Side-chain changes in a minibinder against a SnoaL-like domain-containing protein

Target, a SnoaL-like domain-containing protein: MTDWPTVHENVVRQFRIAWESPAPHAWDGFLDDSVRFVQPMLRDGIGPALWWEEFARTQALLPDLRVEVLRWAGVKENVFIHIRFSATAGGRPLSWEAVDLLKLSPDGRLLFRESFFDSVPPATALLLRPRVWLRWWRSGVGPLTTRRRFLPPIHPTN

Starting minibinder: MDYLKLLKEFINNPDLVDRYTHEFTEVLKEYIREKIKEYVPTDDEEEIDDVVENLVEVVFESFRQKPKYGRRYEEAMRLLEENGEEEEEEEEE

A model of the two together, with the target as the first chain:
């Protein structure tokens, strides 16, 4: 029988630790090889390599991006984490909140992560800061700016 | 035409984007084209068009997805309120 409360606390701790020194490989310790990612503003897909690239692009746009865990809840394989993102763009603060849904294996490996947030505030904040646009364009953050190079692996009929 | 002022109207009233999609897209394109020559160092019209198209799509996609993520976000927050532990240590050192 899986001790889900212990698994949840351990995963949330690892999540916080990764965000203390964020880098593309900071999450490798608990990512399953088959992990699936779904989130606004970034490419959806499968595998740690997708995460490494999408995070590297995010960090190119927002080098000081940080996450604060506000609260969380777990039930069996599912954990919801309410988080606040904070960064600086164009010398000005940028912040928004999200809820991440994590689905876990019994040994605490991440099988699926979906992030839920309204991306209109961060996207429009960047739109109103033209000083950031060269960095934004070069980062490739966004489905179209990452264009055909970041086509989701499973969208042949879209 | 004051495209920034018009753009801010849509940003402040996001529900209007669904009703006035064509107008929003045109305002967005014109605002971006107005600003791009000041802040992006290129004279290449094809590159300018690429940057405009890319920025328009990122912003438009955010508006298009807002209802989906808004509903799922609110449901997730409700479940957290009913079952979650609040993290008192989110205060900074």
């Amino acid at each position: 029988m899986t001790d889900w409360p212990t698994v949840h606390e351990n995963v949330v701790r690892q999540f916080r630790i990764a965000w203390e020194s964020p880098a593309p490989h900071a999450w490798d310790g608990f990512l399953d090889d088959s992990v699936r990612f779904v989130q606004p503003m970034l490419r959806d897909g499968i595998g740690p390599a997708l995460w490494w690239e999408e995070f590297a692009r995010t960090q190119a746009l927002l080098p000081d991006l940080r996450v604060e865990v506000l609260r969380w809840a777990g039930v069996k394989e599912n954990v919801f984490i309410h988080i606040r993102f904070s960064a600086t763009a164009g010398g000005r603060p940028l912040s928004w909140e999200a809820v991440d849904l994590l689905k876990l294996s019994p040994d605490g490996r991440l099988l699926f992560r979906e992030s839920f947030f309204d991306s209109v505030p961060p996207a429009t904040a960047l739109l109103l800061r033209p000083r950031v646009w060269l960095r934004w364009w070069r980062s490739g953050v966004g489905p179209l700016t990452t264009r055909r190079r970041f086509l989701p692996p499973i969208h042949p009929t879209n | 035409m004051d495209y920034l002022k018009l753009l801010k109207e849509f940003i402040n009233n996001p529900d209007l984007v669904d009703r006035y999609t064509h107008e929003f897209t045109e305002v967005l394109k014109e605002y971006i084209r107005e600003k791009i020559k000041e802040y992006v160092p290129t004279d290449d019209e094809e590159e300018i068009d690429d940057v405009v198209e890319n920025l328009v799509e990122v912003v438009f996609e955010s508006f298009r997805q807002k209802p989906k993520y808004g509903r799922r976000y609110e449901e997730a927050m409700r479940l957290l309120e009913e079952n979650g532990e609040e993290e008192e240590e989110e205060e900074e050192e």

All structures and outcomes here were computed, and none was tested in the lab.

1. N54H/S62Q, both in binder helix 4, was predicted to bind more tightly than the starting design. N54 had only grazed the target's W137 and R147, whereas the histidine ring lay against both and also reached G140. Q62 retained the serine's hydrogen bond to target S119 and its packing with S119 and V120, and extended to M41 and A123. Both larger side chains seemed to cover more surface while staying polar, though their contributions could not be separated. This variant became the running best.

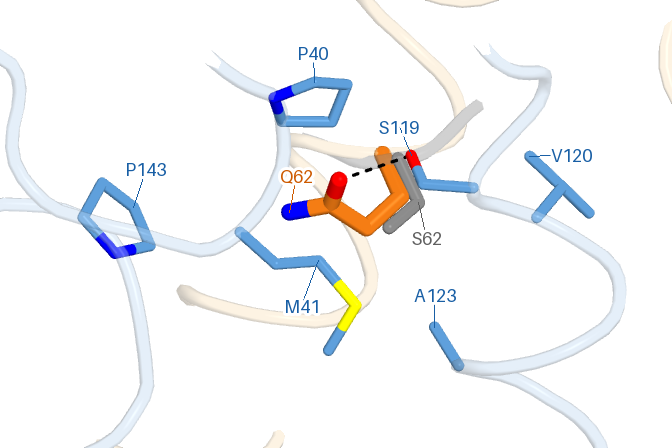
S62Q, with the old side chain in gray, the new one in orange and target residues, including M41, S119, V120 and A123, in blue. Only one of the repeated predictions is pictured each time, with dashes for its possible hydrogen bonds; only those that persist from model to model count as bonds in the text.

2. P67D, on top of those changes, was also predicted to bind more tightly. Neither residue at this helix 4 position made lasting contact with the target. Binder Y73 picked up target F117, but binder K66 lost its packing on D118 and V120 and its salt bridge to D118, so the contacts did not explain the gain. Proline lacks a backbone NH for helical hydrogen bonding, and replacing it may have relaxed the helix. The running best now carried N54H/S62Q/P67D.

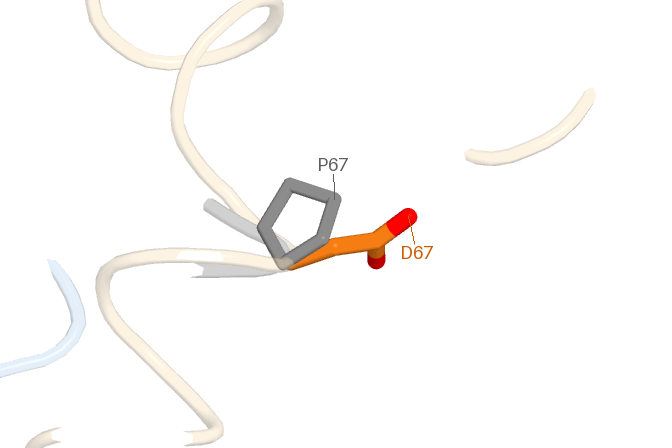
P67D, with no target residue close enough to be drawn.

3. V51I/G84L, in helix 4, was predicted to bind much more weakly than the running best. I51 sat on target W137 as valine had, and L84 packed against target A73, which glycine had only brushed. The losses came elsewhere: binder Y31 gave up both its packing on target L127 and its hydrogen bond to that residue's backbone, and binder I11 left L128. Added bulk may have nudged the binder out of register, but this pair could not show which change was responsible. Neither was kept.

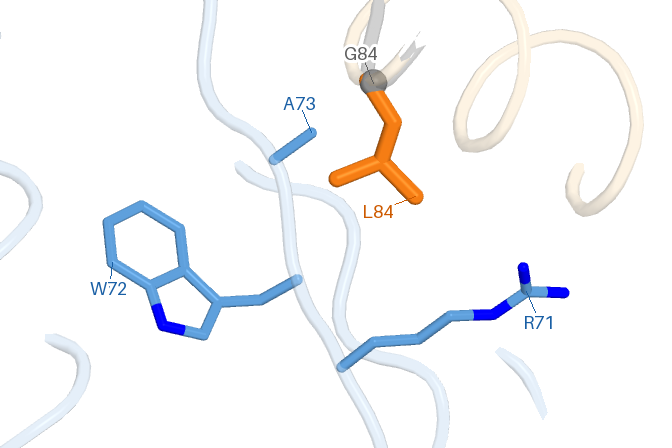
G84L beside target R71, W72 and A73.

4. With L55N alone, predicted binding became much weaker. The leucine, in helix 4, had rested on the target's W133 and W136, while asparagine touched L127 instead. Binder L7 and L28 came off L127, and binder H54 lost G140. Leucine is well shaped to cover tryptophan rings, and a polar amide probably served that greasy patch poorly. L55 stayed.

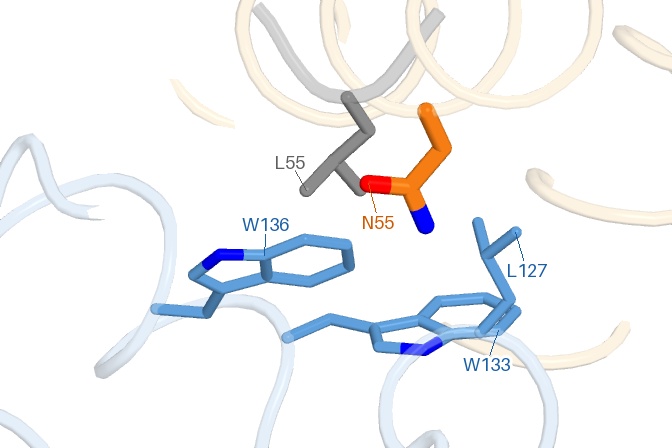
L55N among target L127, W133 and W136.

5. L55N/V58T was likewise predicted to bind far more weakly than the running best. N55 contacted target L127 and W133 but not W136. T58, about a helical turn along, held the valine's contacts with W136 and P143 and traded G142 for L127. A new salt bridge joined binder E47 to target R138, but binder I11, L28 and Y31 each lost an interaction with L127 or L128. L55N had been costly by itself, so the threonine's share was unknown. Both changes were discarded.

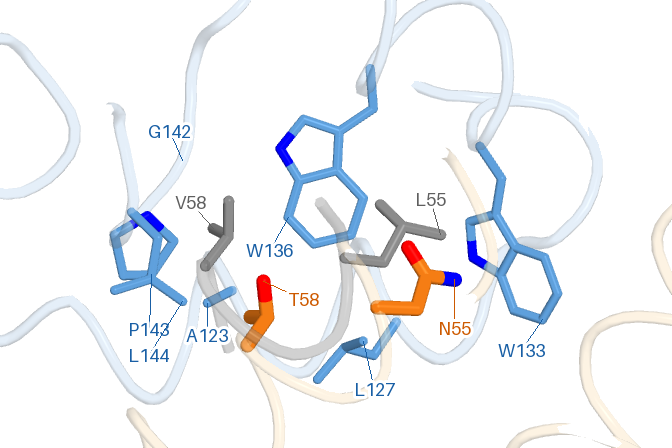
V58T and L55N with nearby target residues, including L127, W133, W136 and P143.

6. For Y31M/E57I, the prediction was much weaker binding. Y31, in helix 3, had packed on target L127 and W133 and hydrogen-bonded to the L127 backbone. Methionine, with neither a ring nor a hydroxyl, made no stable contact, and binder L28 and I32 also lost L127. In helix 4, I57 packed on target L144 and R147, where glutamate had only skimmed P143 and T146. Losing the tyrosine looked the likelier cause, although it was not tested alone. The running best was unchanged.

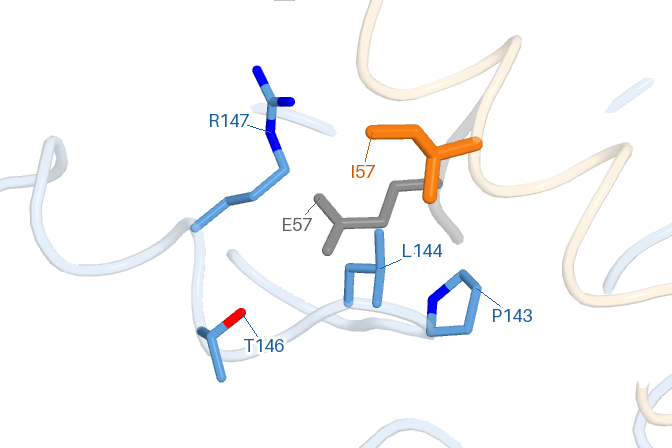
E57I near target P143, L144, T146 and R147.

7. L7R/Y73L was predicted to bind much more weakly, and no reliable pose emerged. L7, in helix 1, had packed on target L127, and Y73, in helix 4, had spread across A98, V99, F116 and F117. Arginine brought a charge to a nonpolar contact, and leucine offered less surface than an aromatic ring. Either could have done the damage, and both were rejected.

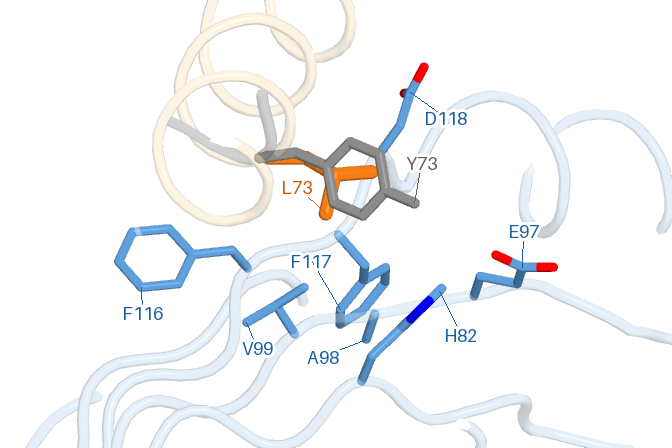
Y73L with target residues including A98, V99, F116 and F117.

8. Q62A/K66Y, in helix 4, came out far weaker in predicted binding than the running best. A62 still touched target S119 and V120, but lost the glutamine's reach to M41 and A123 and its hydrogen bond to S119. Y66 packed on target D118, whereas the lysine had only grazed V120. The result was consistent with position 62 needing length and a polar tip, though the tyrosine might also have contributed. Q62 and K66 were retained.

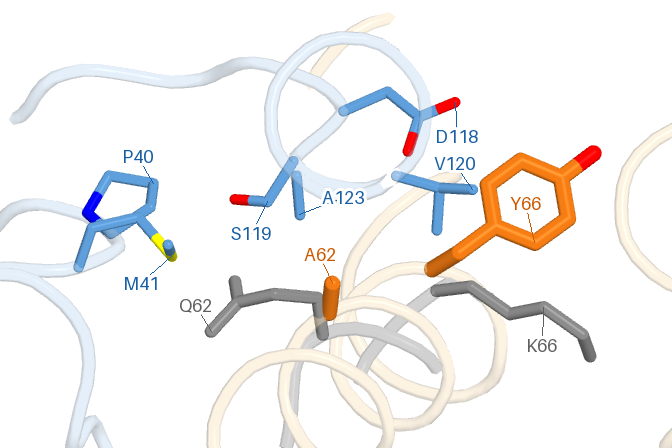
Q62A and K66Y near target M41, D118, S119, V120 and A123.

9. E57D/K66E was also predicted to bind much more weakly, with a placement too uncertain to interpret. Both helix 4 residues had been marginal, E57 brushing target P143 and T146 and K66 brushing V120, so the old contacts did not account for so large a drop. Glutamate at 66 may have been repelled by target D118, the lysine's salt-bridge partner in the starting design, and aspartate is less favorable in helices than glutamate. The pair was dropped.

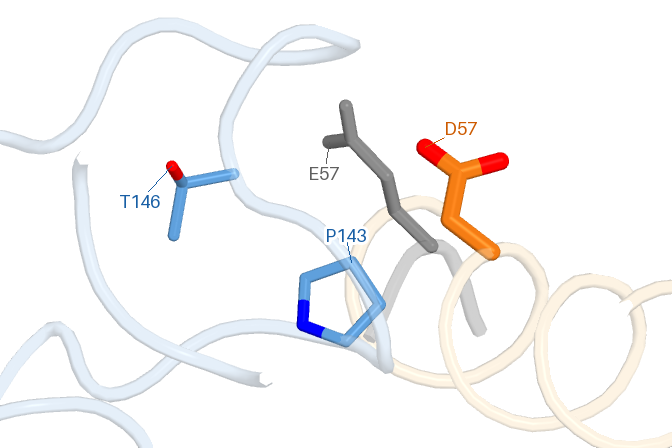
E57D beside target P143 and T146.

10. Y39F/L80E gave much weaker predicted binding and no trustworthy pose. Y39, in helix 3, had lain against target P130 and R131, and phenylalanine removed only its hydroxyl. L80, in helix 4, had nestled among target R71, F80, I81 and H82, where a carboxylate would probably have been costly to bury. L80E was the more drastic change chemically, but the two were not separated. Neither was carried forward.

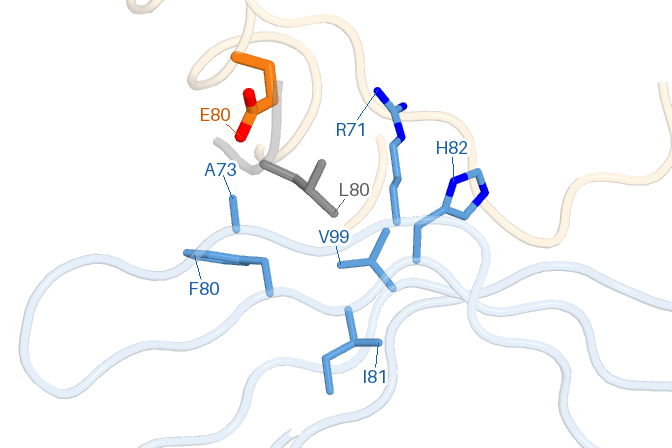
L80E, with the variant laid onto the earlier design's pose, among target residues including R71, F80, I81 and H82.

11. L7Q/I36D was predicted to bind far more weakly than the running best. Q7 made no consistent contact where leucine had met target L127. I36, in helix 3, had packed on target W133, but aspartate merely skimmed P130 and R131. Binder V51 and V52 now touched W133, while binder I11 lost T124 and L128 and Y31 lost its hydrogen bond to L127. Both changes put polar groups at nonpolar contacts, which may have loosened the hold of helices 1 and 3. Both were set aside.

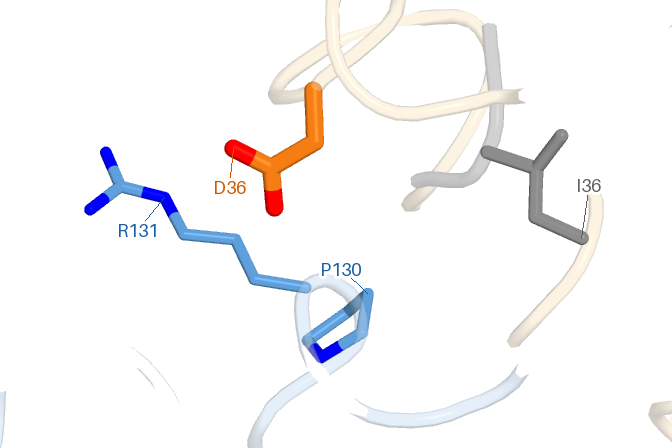
I36D near target P130 and R131, with the old binder laid onto the new pose.

12. I36A/V51I was predicted to bind more tightly than the running best. A36 still touched target W133, and I51 still touched W137. Elsewhere, binder E61 gained P143 and binder Q62 lost V120, which offered no clear explanation. Alanine is nonpolar and favors helices, and isoleucine adds a carbon beside the tryptophan, so a subtly better fit was plausible. V51I had also been in variant 3, which shifted suspicion there toward G84L without proving that V51I helped here. Both changes joined N54H/S62Q/P67D in the running best.

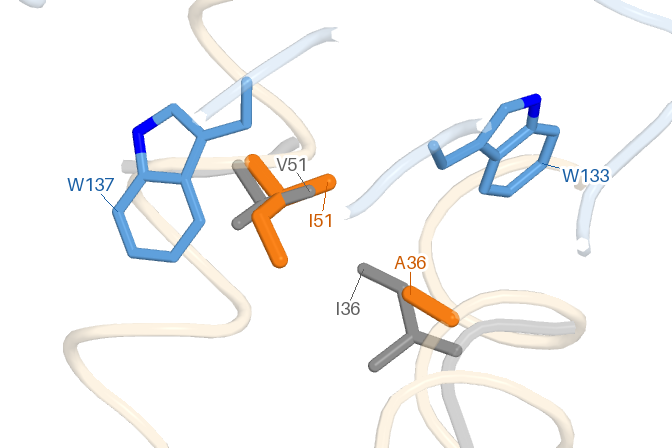
V51I and I36A with target W133 and W137.

13. I32E/V59L was predicted to bind much more weakly than the new running best, and could not be placed on the target with confidence. I32, in helix 3, had contacted target L127 and W133, while V59 met L127 from helix 4. Glutamate put a charge into this hydrophobic cluster, and leucine may have crowded it, but their separate effects were unknown. I32 and V59 remained.

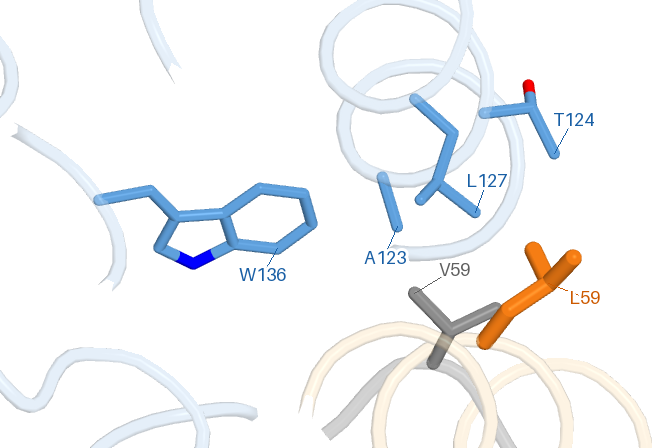
V59L near target A123, T124, L127 and W136.

14. L55N, now on the background containing I36A/V51I, was again predicted to bind far more weakly. The binder shifted on the target, and N55 left the leucine's place on W133 and W136 to pack on target L144 and hydrogen-bond to its backbone. Binder L7, L28 and I32 all lost L127. The new hydrogen bond apparently could not replace the hydrophobic packing, and the leucine was kept.

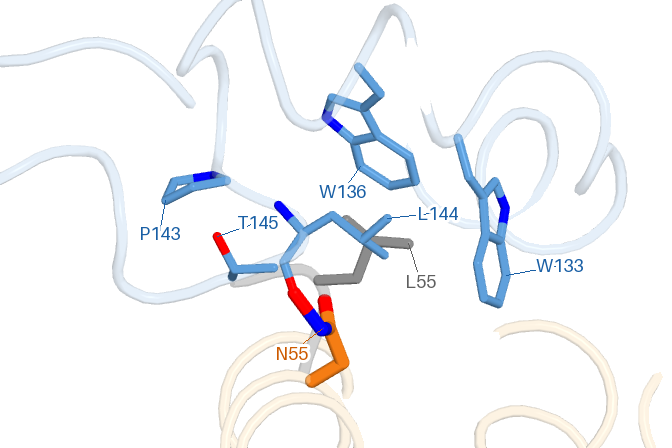
L55N with target residues including W133, W136 and L144.

15. With L7A/N83H, the binder was predicted to hold the target much more weakly. Alanine no longer reached target L127, although binder K8 picked up L128. H83, in helix 4, packed on target V75 just as asparagine had. That pointed toward the shortened residue 7, in line with variants 7 and 11, although each time L7 had been changed alongside something else. This pair was not adopted.

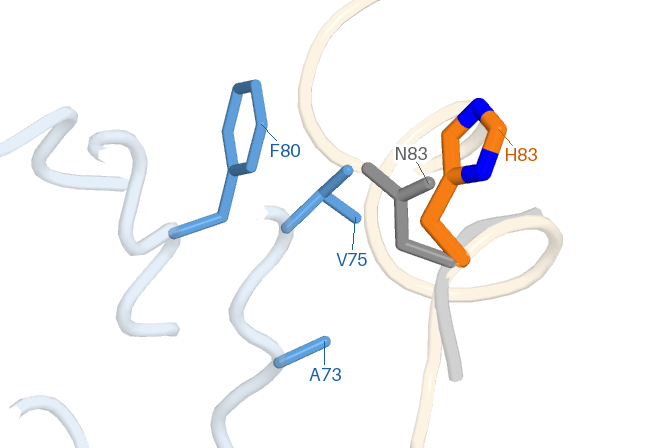
N83H beside target A73, V75 and F80.

16. V58T/G84L was predicted to bind much more weakly than the running best. T58 stayed on target W136 and P143 but lost G142, placing a hydroxyl where valine had a methyl. L84 pressed on target R71 and A73, where glycine had hardly made contact. Binder Y31 lost its hold on L127, as in variant 3, and on W133 too. That repeat suggested that bulk at 84 disturbed the distant end of the interface, though V58T could have added to it. Both changes were left out.

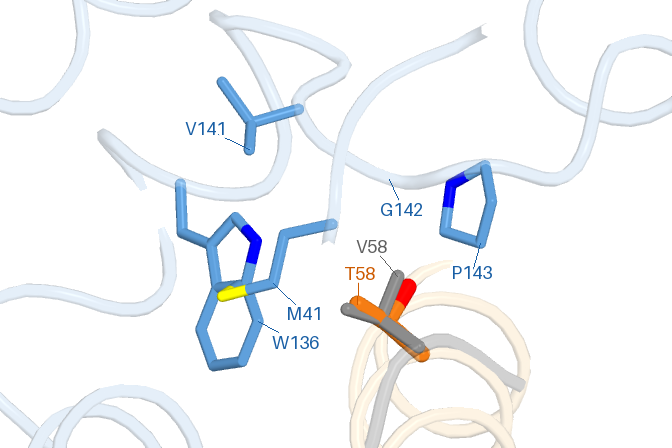
V58T among target residues including W136, G142 and P143.

17. I32N/H54L led to far weaker predicted binding. N32 kept target W133 but lost the isoleucine's contact with L127. L54 held W137 and R147 and gained L144, but lacked the histidine's contact with G140 and the hydrogen bond it had by then formed to the target's V141 backbone. Binder I11, L28 and Y31 also lost interactions with L127 or L128. A polar residue in the cluster and a side chain unable to hydrogen-bond at its edge were both plausible causes. The running best stood.

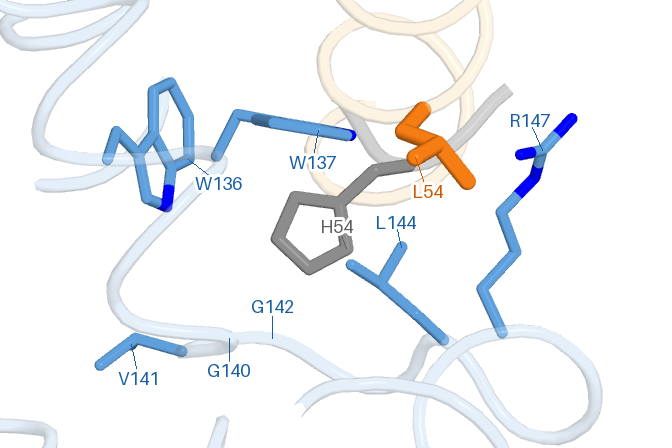
H54L with target residues including W137, G140, V141, L144 and R147.

18. E57D/E81I, in helix 4, was predicted to bind much more weakly. In the running best, E57 had packed on target L144, but the shorter aspartate made no lasting contact. E81 had formed a salt bridge with target R71, which isoleucine could not make. Binder H54 also lost G140 and its hydrogen bond to V141, while binder K66 regained its salt bridge to D118. Either substitution might have mattered, and neither was kept.

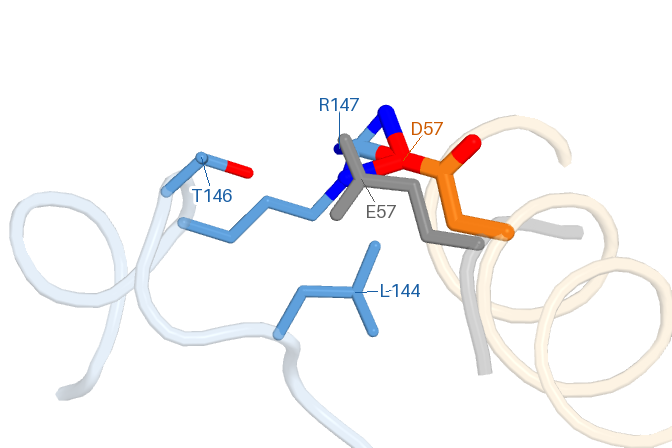
E57D near target L144, T146 and R147.

The overall best was variant 12, carrying I36A/V51I/N54H/S62Q/P67D. It was predicted to bind far more tightly than the starting design, and its interface was modelled with confidence.

Final sequence: MDYLKLLKEFINNPDLVDRYTHEFTEVLKEYIREKAKEYVPTDDEEEIDDIVEHLVEVVFEQFRQKDKYGRRYEEAMRLLEENGEEEEEEEEE

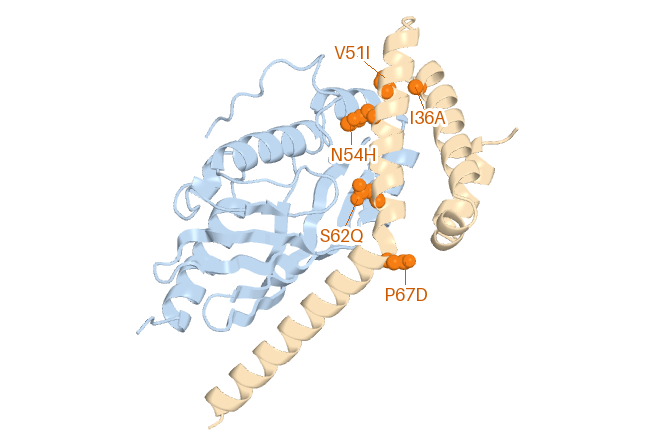
The final complex, with the target in pale blue, the binder in pale orange and the side chains that differ from the start as orange spheres.

For this target, the predictions favored nonpolar cover over L127, W133, W136 and W137. Binder L7, L28, I32 and V59 surrounded L127, and Y31 added a ring and a hydrogen bond to its backbone. L55 lay on W133 and W136, supported by V58 and I51, with a small nonpolar residue sufficing at 36. Leucine at 55 had the firmest evidence, since its replacement was tested alone.

At the edge of that patch, the favored designs had larger polar side chains able both to pack and to hydrogen-bond: H54 toward target G140 and V141, and Q62 toward M41 and S119. Further along helix 4, they kept aromatic Y73 against target V99, F116 and F117, aliphatic L80 against target F80 and H82, and salt bridges from binder R72 and E81 to target E114 and R71. They also preferred aspartate to proline at 67, away from the target.

The predictions argued most clearly against asparagine at binder position 55. From paired changes only, they also cautioned against polar or charged residues at 7, 32 and 80, aspartate at 36 or 57, alanine at 7 or 62, loss of the tyrosine at 31 or 73, and bulk at 84. New contacts elsewhere never rescued predicted binding in a variant that had loosened its grip on target L127.